Biochemist: The target is a POTRA domain-containing protein from a Verrucomicrobiota bacterium, possibly just one domain of it: MKALGFLGLFFIMNGSPLFAGPLQFAGGDGSSIESAVIIRGAKNEGEGISAEHQYLSSHFGSWFLKRQALINKKGRFYDQMQITDKTGSDRLVYFDITEFFAK

The starting design is a 93-residue minibinder: EPNFTIILSPTGGFSGASLFQLRQLFLELVQAKELQEELKKAGKDKSEDYKEVTKRIEELLQEMEDLMKAMIAEERAKGDPNATIELDIEDHQ

Co-folded model of the target and the binder:
């Protein structure tokens, strides 16, 4: 069987435009609204909120949500997540949720 | 350019259905305020359309306040006496 693995690798490397890709995180590191992590590929709020949690867990490990703000600014929607990590340090992480908001 | 913020603490205690309903009302409020601003910029702030959207905004704010009060009451009844929801509106127009 020639090139089945090669074809798979080739398509992955070329980023096929017809691939209905998984959730994607774009934008910045979430440290401010201007650098918000942009969530793409979520079809509804359930998938979108799961993606926010996935991002937080993968980047900060164990975390606890202290407070959440839903922000509308300049036609976009943001979740501001105030979390506490395992060391007790607080941080704000901003997500641009415009693509899935209220769906 | 209006800025709207809803602050929830604690977020994990409120029911998913109530949160979804609140987010739907929030979207409607944002859309109504955008239309109101467009009408004002077009010089139509004495039009019937402007009056109607202004009334809708007032209704949405009341509906959101009622929902937030009900959500807070439910969480406090479940043993979270510090549950809060705040709506903050900054209108820079």

Where does it sit?

Structural biologist: Its first strand pairs with the target strand running from Gln68 to Asn72. Its first helix covers the target's hydrophobic Leu70, Phe77 and Phe101, beside the acidic Glu45 and Asp79. Every structure and outcome here is a computed prediction, not a laboratory measurement.

Biochemist: With N3Q and R23Y swapped in, does the binder hold on any differently?

Structural biologist: Yes, its predicted hold is far weaker. In the binder, loop residue Asn3 only grazes the target, but Arg23 on the first helix forms salt bridges with target Glu45 and Asp79. The mutant finds no reliable placement. Losing that charge is the likelier cause, though the swaps come together.

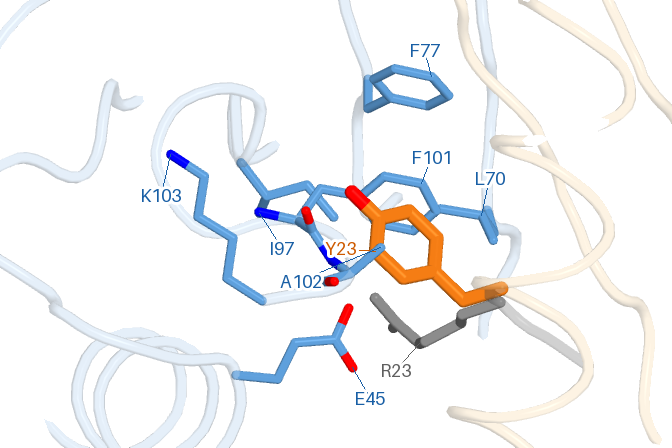
R23Y laid onto the earlier pose, with the old side chain gray, the new one orange, and target residues including Glu45 and Phe101 blue. These views use one predicted model apiece and draw its polar contacts as dashes; the text counts only contacts that most of the models share.

Biochemist: Where does I7T stand relative to the parent sequence, our best design so far?

Structural biologist: Level with it in predicted binding. On the binder's first strand, threonine rests against target Arg67 just as isoleucine does, so a smaller branched side chain seems sufficient.

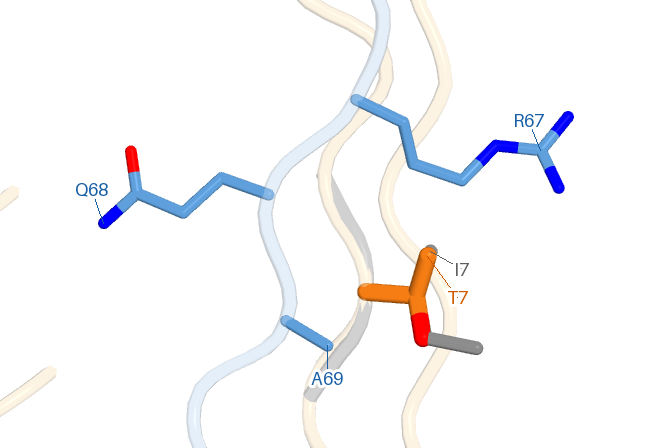
I7T beside target Arg67, Gln68 and Ala69.

Biochemist: Is the mutant with I7A, F20Y and L27Q predicted to be an improvement?

Structural biologist: No, a step backward. Binder Ala7 meets target Ala69 instead of Arg67. On the binder's first helix, Tyr20 loses target Ala102, while Gln27 keeps target Phe101 but loses Phe77 and Ala102. A polar amide probably suits that greasy patch poorly, but any of the swaps could contribute.

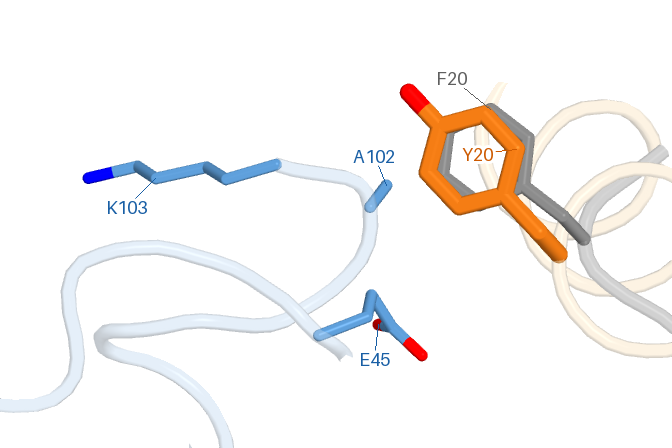
F20Y beside target Glu45, Ala102 and Lys103.

Biochemist: Will I7F with R23L let the binder engage more strongly?

Structural biologist: No, far less strongly, by prediction. No dependable arrangement emerges. Leucine cannot replace binder Arg23's salt bridges, and a bulky ring on the strand near target Arg67 may add trouble of its own.

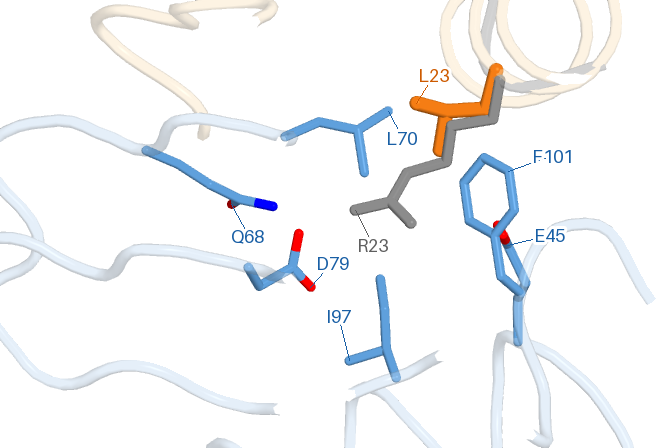
R23L laid onto the earlier pose, near target Glu45, Asp79 and Phe101.

Biochemist: Do V30Y and A73E change the binder's hold?

Structural biologist: Not really, the modelled hold is about the same. On the binder's first helix, Tyr30 keeps valine's contacts with target Asn72 and Phe77 and also reaches Gly75. Position 73, on its second helix, has no lasting contact either way. Extra contact brings no clear gain, and the parent sequence stays.

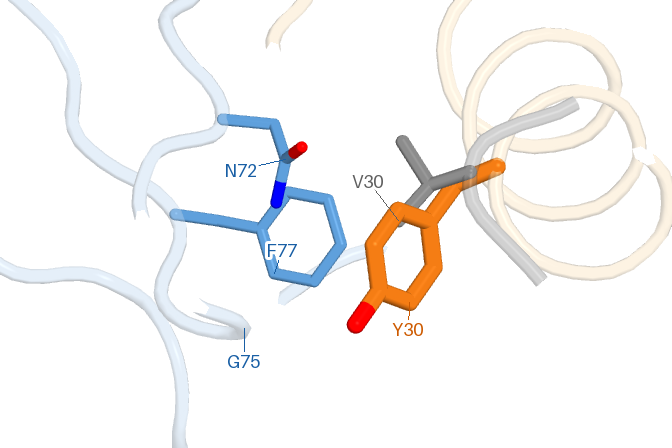
V30Y beside target Asn72, Gly75 and Phe77.

Biochemist: Where does R23S with F26V stand?

Structural biologist: Behind the parent sequence in the prediction. Phe26, on the binder's first helix, lies against target Leu70, Asn72, Phe77 and Phe101, whereas valine keeps no steady contact. Binder Ser23 gives up the salt bridges, and the binder shifts. Both replacements look too short, though their effects can't be separated.

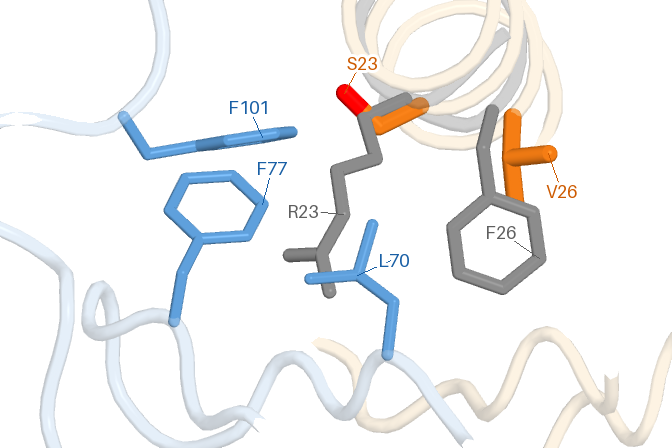
R23S and F26V near target Leu70, Phe77 and Phe101, with the old binder laid onto the new pose.

Biochemist: Are T5S, I7R and R23M together expected to improve binding?

Structural biologist: No, they are a large step backward. There is no trustworthy placement to inspect. Methionine is long but lacks binder Arg23's charge. On the binder strand, Arg7 might repel target Arg67, and Ser5 offers target Ile71 less surface than threonine does.

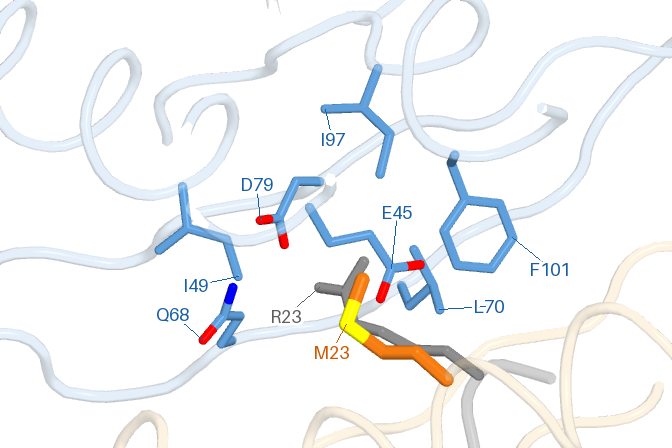
R23M with target residues including Glu45, Ile49 and Asp79.

Biochemist: Will I6V and V30L make it engage more strongly?

Structural biologist: No, predicted engagement is far weaker. In the parent sequence, strand residue Ile6 pairs its backbone with target Leu70 and leans on it, while binder Val30 meets target Asn72 and Phe77. These mild-looking swaps leave no convincing complex, and the contacts don't reveal why.

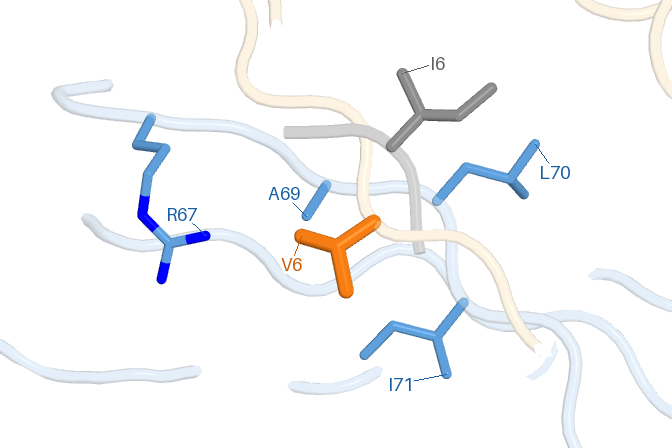
I6V with target Arg67, Ala69, Leu70 and Ile71.

Biochemist: If we swap in I7T, G13N and L27F, does it hold on differently?

Structural biologist: Yes, it is predicted to hold on far better, and this becomes the parent sequence. The strand pairing slides by two residues: binder Ile6 replaces Phe4 opposite target Asn72, and binder Leu8 now pairs with target Leu70. Binder Thr7 meets target Ile71, while Asn13, in a binder loop, makes no steady contact. Binder Phe27 keeps leucine's target partners, Phe77, Phe101 and Ala102. Its ring plausibly fits those aromatics better, but no mutant isolates that swap.

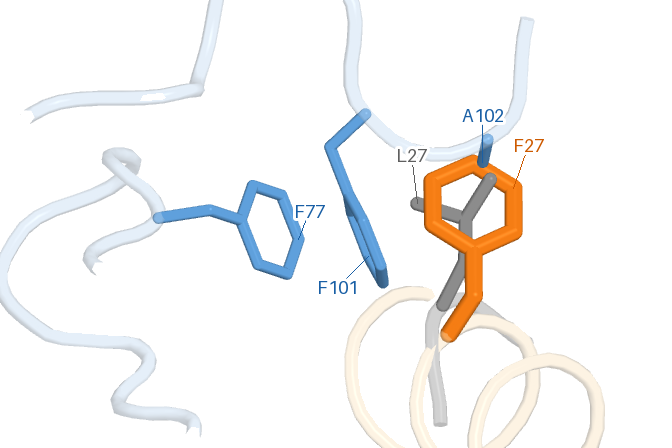
L27F beside target Phe77, Phe101 and Ala102.

Biochemist: Where does L19Y with V30A stand against this new parent sequence?

Structural biologist: Ahead in predicted binding, so both swaps carry forward. On the binder's first helix, Tyr19 brushes target Gln68, where leucine has no steady partner. Binder Ala30 still reaches target Asn72 and Phe77, and binder Phe26 gains target Ile71. Alanine may let the helix settle closer, though the credit could belong to either swap.

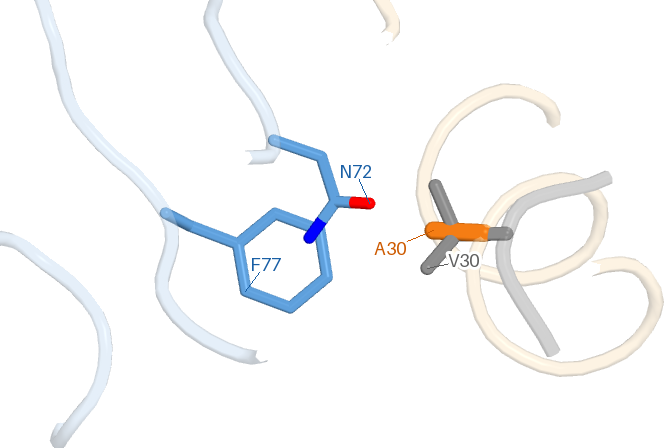
V30A beside target Asn72 and Phe77.

Biochemist: Is the mutant with P2G, F20L and R23E a predicted improvement?

Structural biologist: No, a step backward. The binder docks differently. Its loop residue Gly2 bonds to the backbone of target Asn72, replacing proline's contact with target Lys74, and its Leu20 meets target His53 instead of Glu45. Binder Glu23 hydrogen-bonds to target His53 and Gln68 but lies near Glu52 and Asp79, which probably repel it.

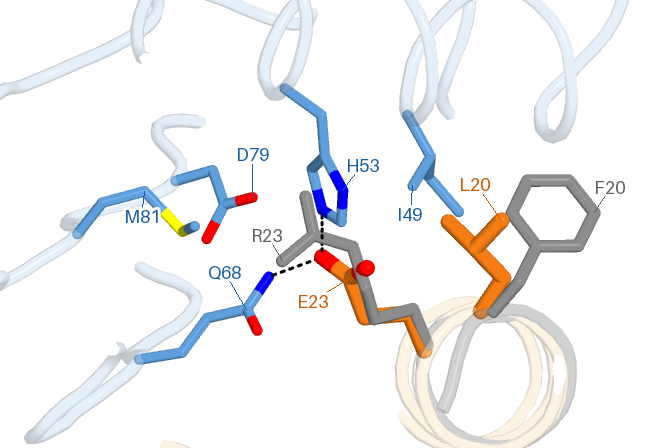
R23E and F20L near target His53, Gln68 and Asp79, with the old binder laid onto the new pose.

Biochemist: Will P10D, F20I and F27H strengthen engagement?

Structural biologist: No, the computed engagement is far weaker. On the binder strand, Asp10 skims target Lys66 rather than Gln68, and the pairing slips back to its starting alignment. Binder Ile20 and His27 keep the same target neighbours, although the more polar histidine may serve the aromatic patch less well. No single swap can be blamed.

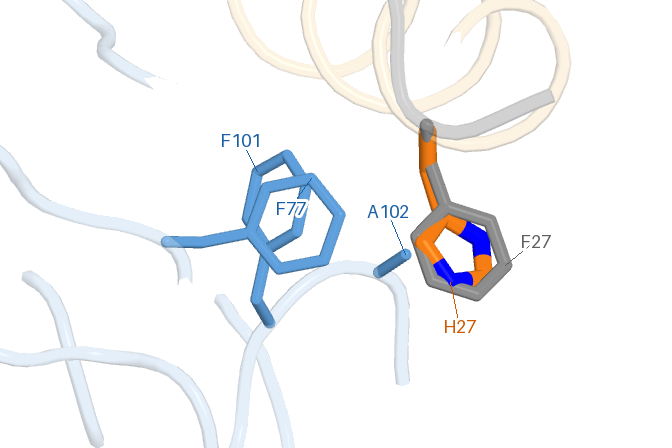
F27H beside target Phe77, Phe101 and Ala102.

Biochemist: Does A30R alone alter the hold?

Structural biologist: Yes, the binder loses much of its predicted hold. Arginine touches target Asn72 and Phe77 just as alanine does, so the contacts don't explain it. Tyrosine is tolerated here in the starting design, which argues against bulk alone. Positive charge near target Lys73 and Lys74 is one possibility.

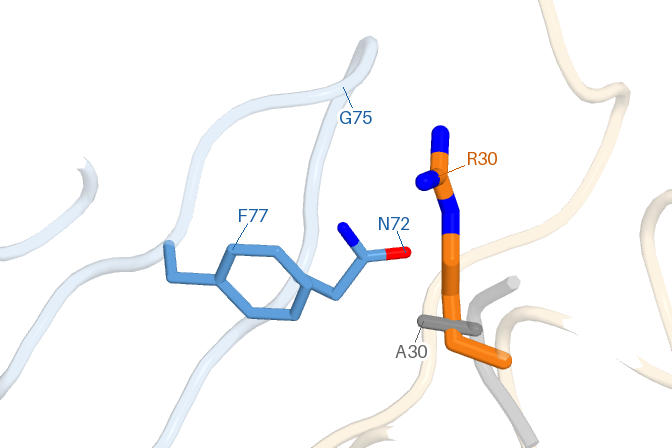
A30R beside target Asn72, Gly75 and Phe77.

Biochemist: Where does P10L stand?

Structural biologist: Ahead in the prediction, and it becomes the parent sequence. Proline has no backbone NH and only grazes target Gln68. Leucine forms a backbone hydrogen bond with that residue and rests against it, so longer strand pairing likely explains the gain. Meanwhile, binder Arg23 picks up target Ile49 and lets go of Asp79.

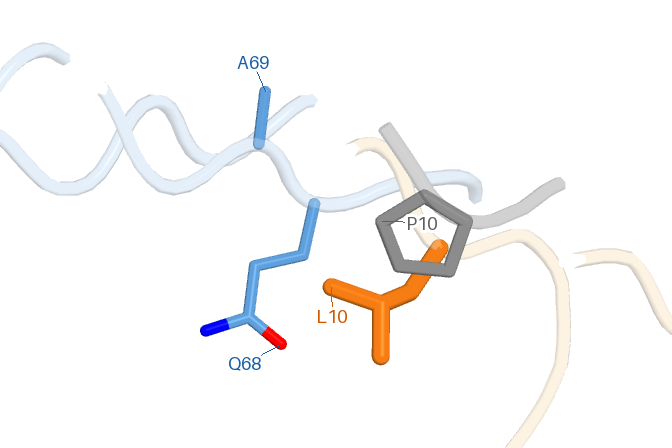
P10L beside target Gln68 and Ala69.

Biochemist: Is F27I with E86W predicted to improve on that?

Structural biologist: No, it is a step back. Binder Ile27 keeps target Phe101 but loses Phe77 and Ala102. On the binder's second strand, Trp86 loses glutamate's faint contact with target Arg67, and binder Leu10 also stops leaning on target Gln68. Poorer coverage of the aromatic patch seems the likeliest cause.

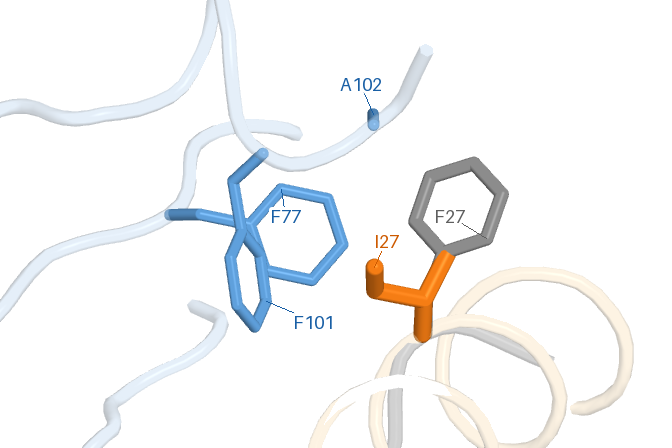
F27I beside target Phe77, Phe101 and Ala102.

Biochemist: Will F4L and F26A let it engage more strongly?

Structural biologist: No, far less strongly, as modelled. Binder Ala26 just brushes target Leu70, where the ring spans Leu70, Ile71, Asn72, Phe77 and Phe101. The binder sits differently, with its strand residue Leu4 pairing with target Asn72. Since binder Phe4 makes only light contact, losing Phe26 probably matters more.

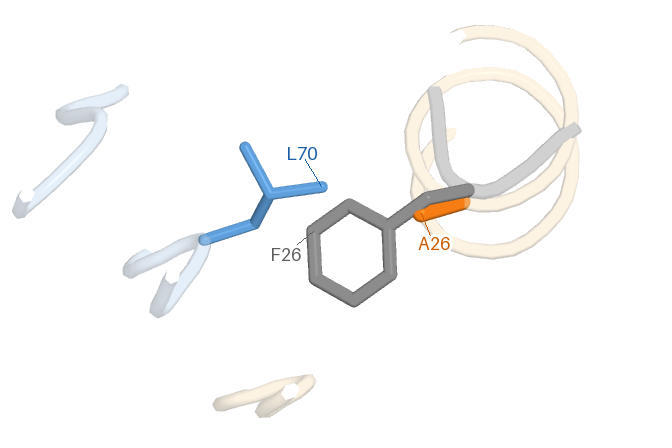
F26A near target Leu70, with the old binder laid onto the new pose.

Biochemist: Does it hold on any differently with S9T?

Structural biologist: Not really, the predicted hold is much as before, so serine stays. On the binder strand, serine skims target Arg67, Gln68 and Ala69. Threonine, with its added methyl, settles against Arg67 to no evident benefit.

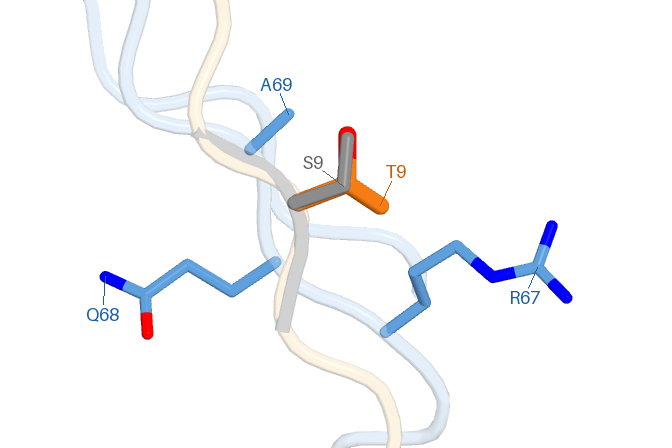
S9T beside target Arg67, Gln68 and Ala69.

Biochemist: Where does R23Q stand relative to the parent sequence?

Structural biologist: Behind it in predicted binding. Binder Arg23 forms a salt bridge with target Glu45 and lies along Ile49, Leu70 and Phe101. Glutamine keeps target Ile49 and hydrogen-bonds to His53 and Gln68, with the binder docked differently. This lone swap suggests that neutral hydrogen bonds can't replace arginine's charge and reach.

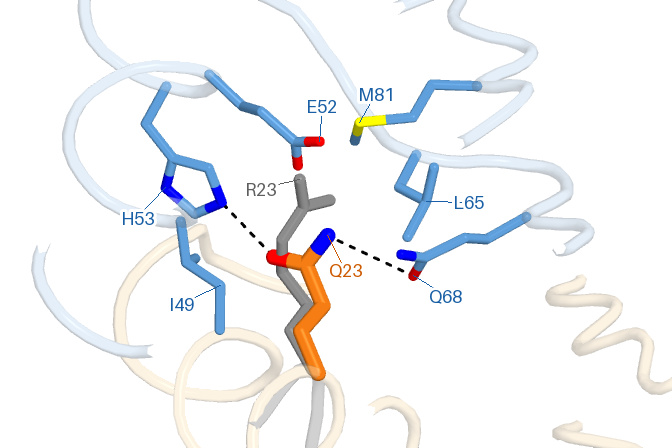
R23Q near target Ile49, His53 and Gln68, with the old binder laid onto the new pose.

Biochemist: Which design comes out best overall?

Structural biologist: The one carrying I7T, P10L, G13N, L19Y, L27F and V30A. It is predicted to bind far better than the start, with a well-defined interface. Its sequence is: EPNFTITLSLTGNFSGASYFQLRQLFFELAQAKELQEELKKAGKDKSEDYKEVTKRIEELLQEMEDLMKAMIAEERAKGDPNATIELDIEDHQ

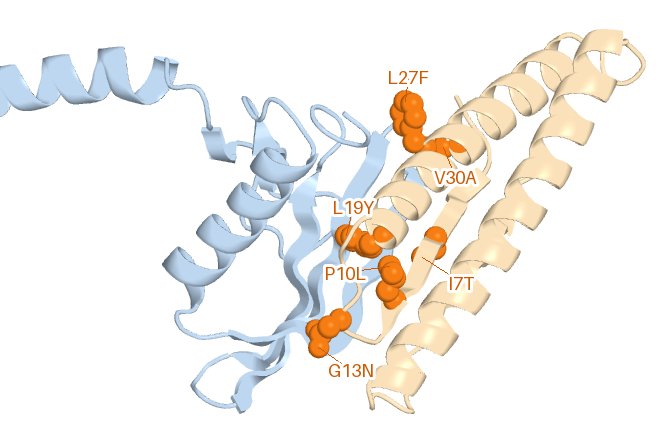
The final complex, with the target pale blue, the binder pale orange, and side chains that differ from the start as orange spheres.

Biochemist: So what does this target want from a binder?

Structural biologist: The predictions favor a strand whose Ile6, Leu8 and Leu10 pair backbones with target Asn72, Leu70 and Gln68. On the binder helix, they favor aromatic rings at 26 and 27 over target Phe77 and Phe101, and arginine at 23 reaching target Glu45. Binder Phe20 against target Glu45 and Ile49, binder Tyr19 hydrogen-bonded to target Gln68, and a small binder Ala30 complete that face, though their individual worth is less certain. In the binder, the predictions argue against proline at 10, arginine at 30, neutral or acidic replacements at 23, and smaller or more polar side chains in place of the rings at 26 and 27.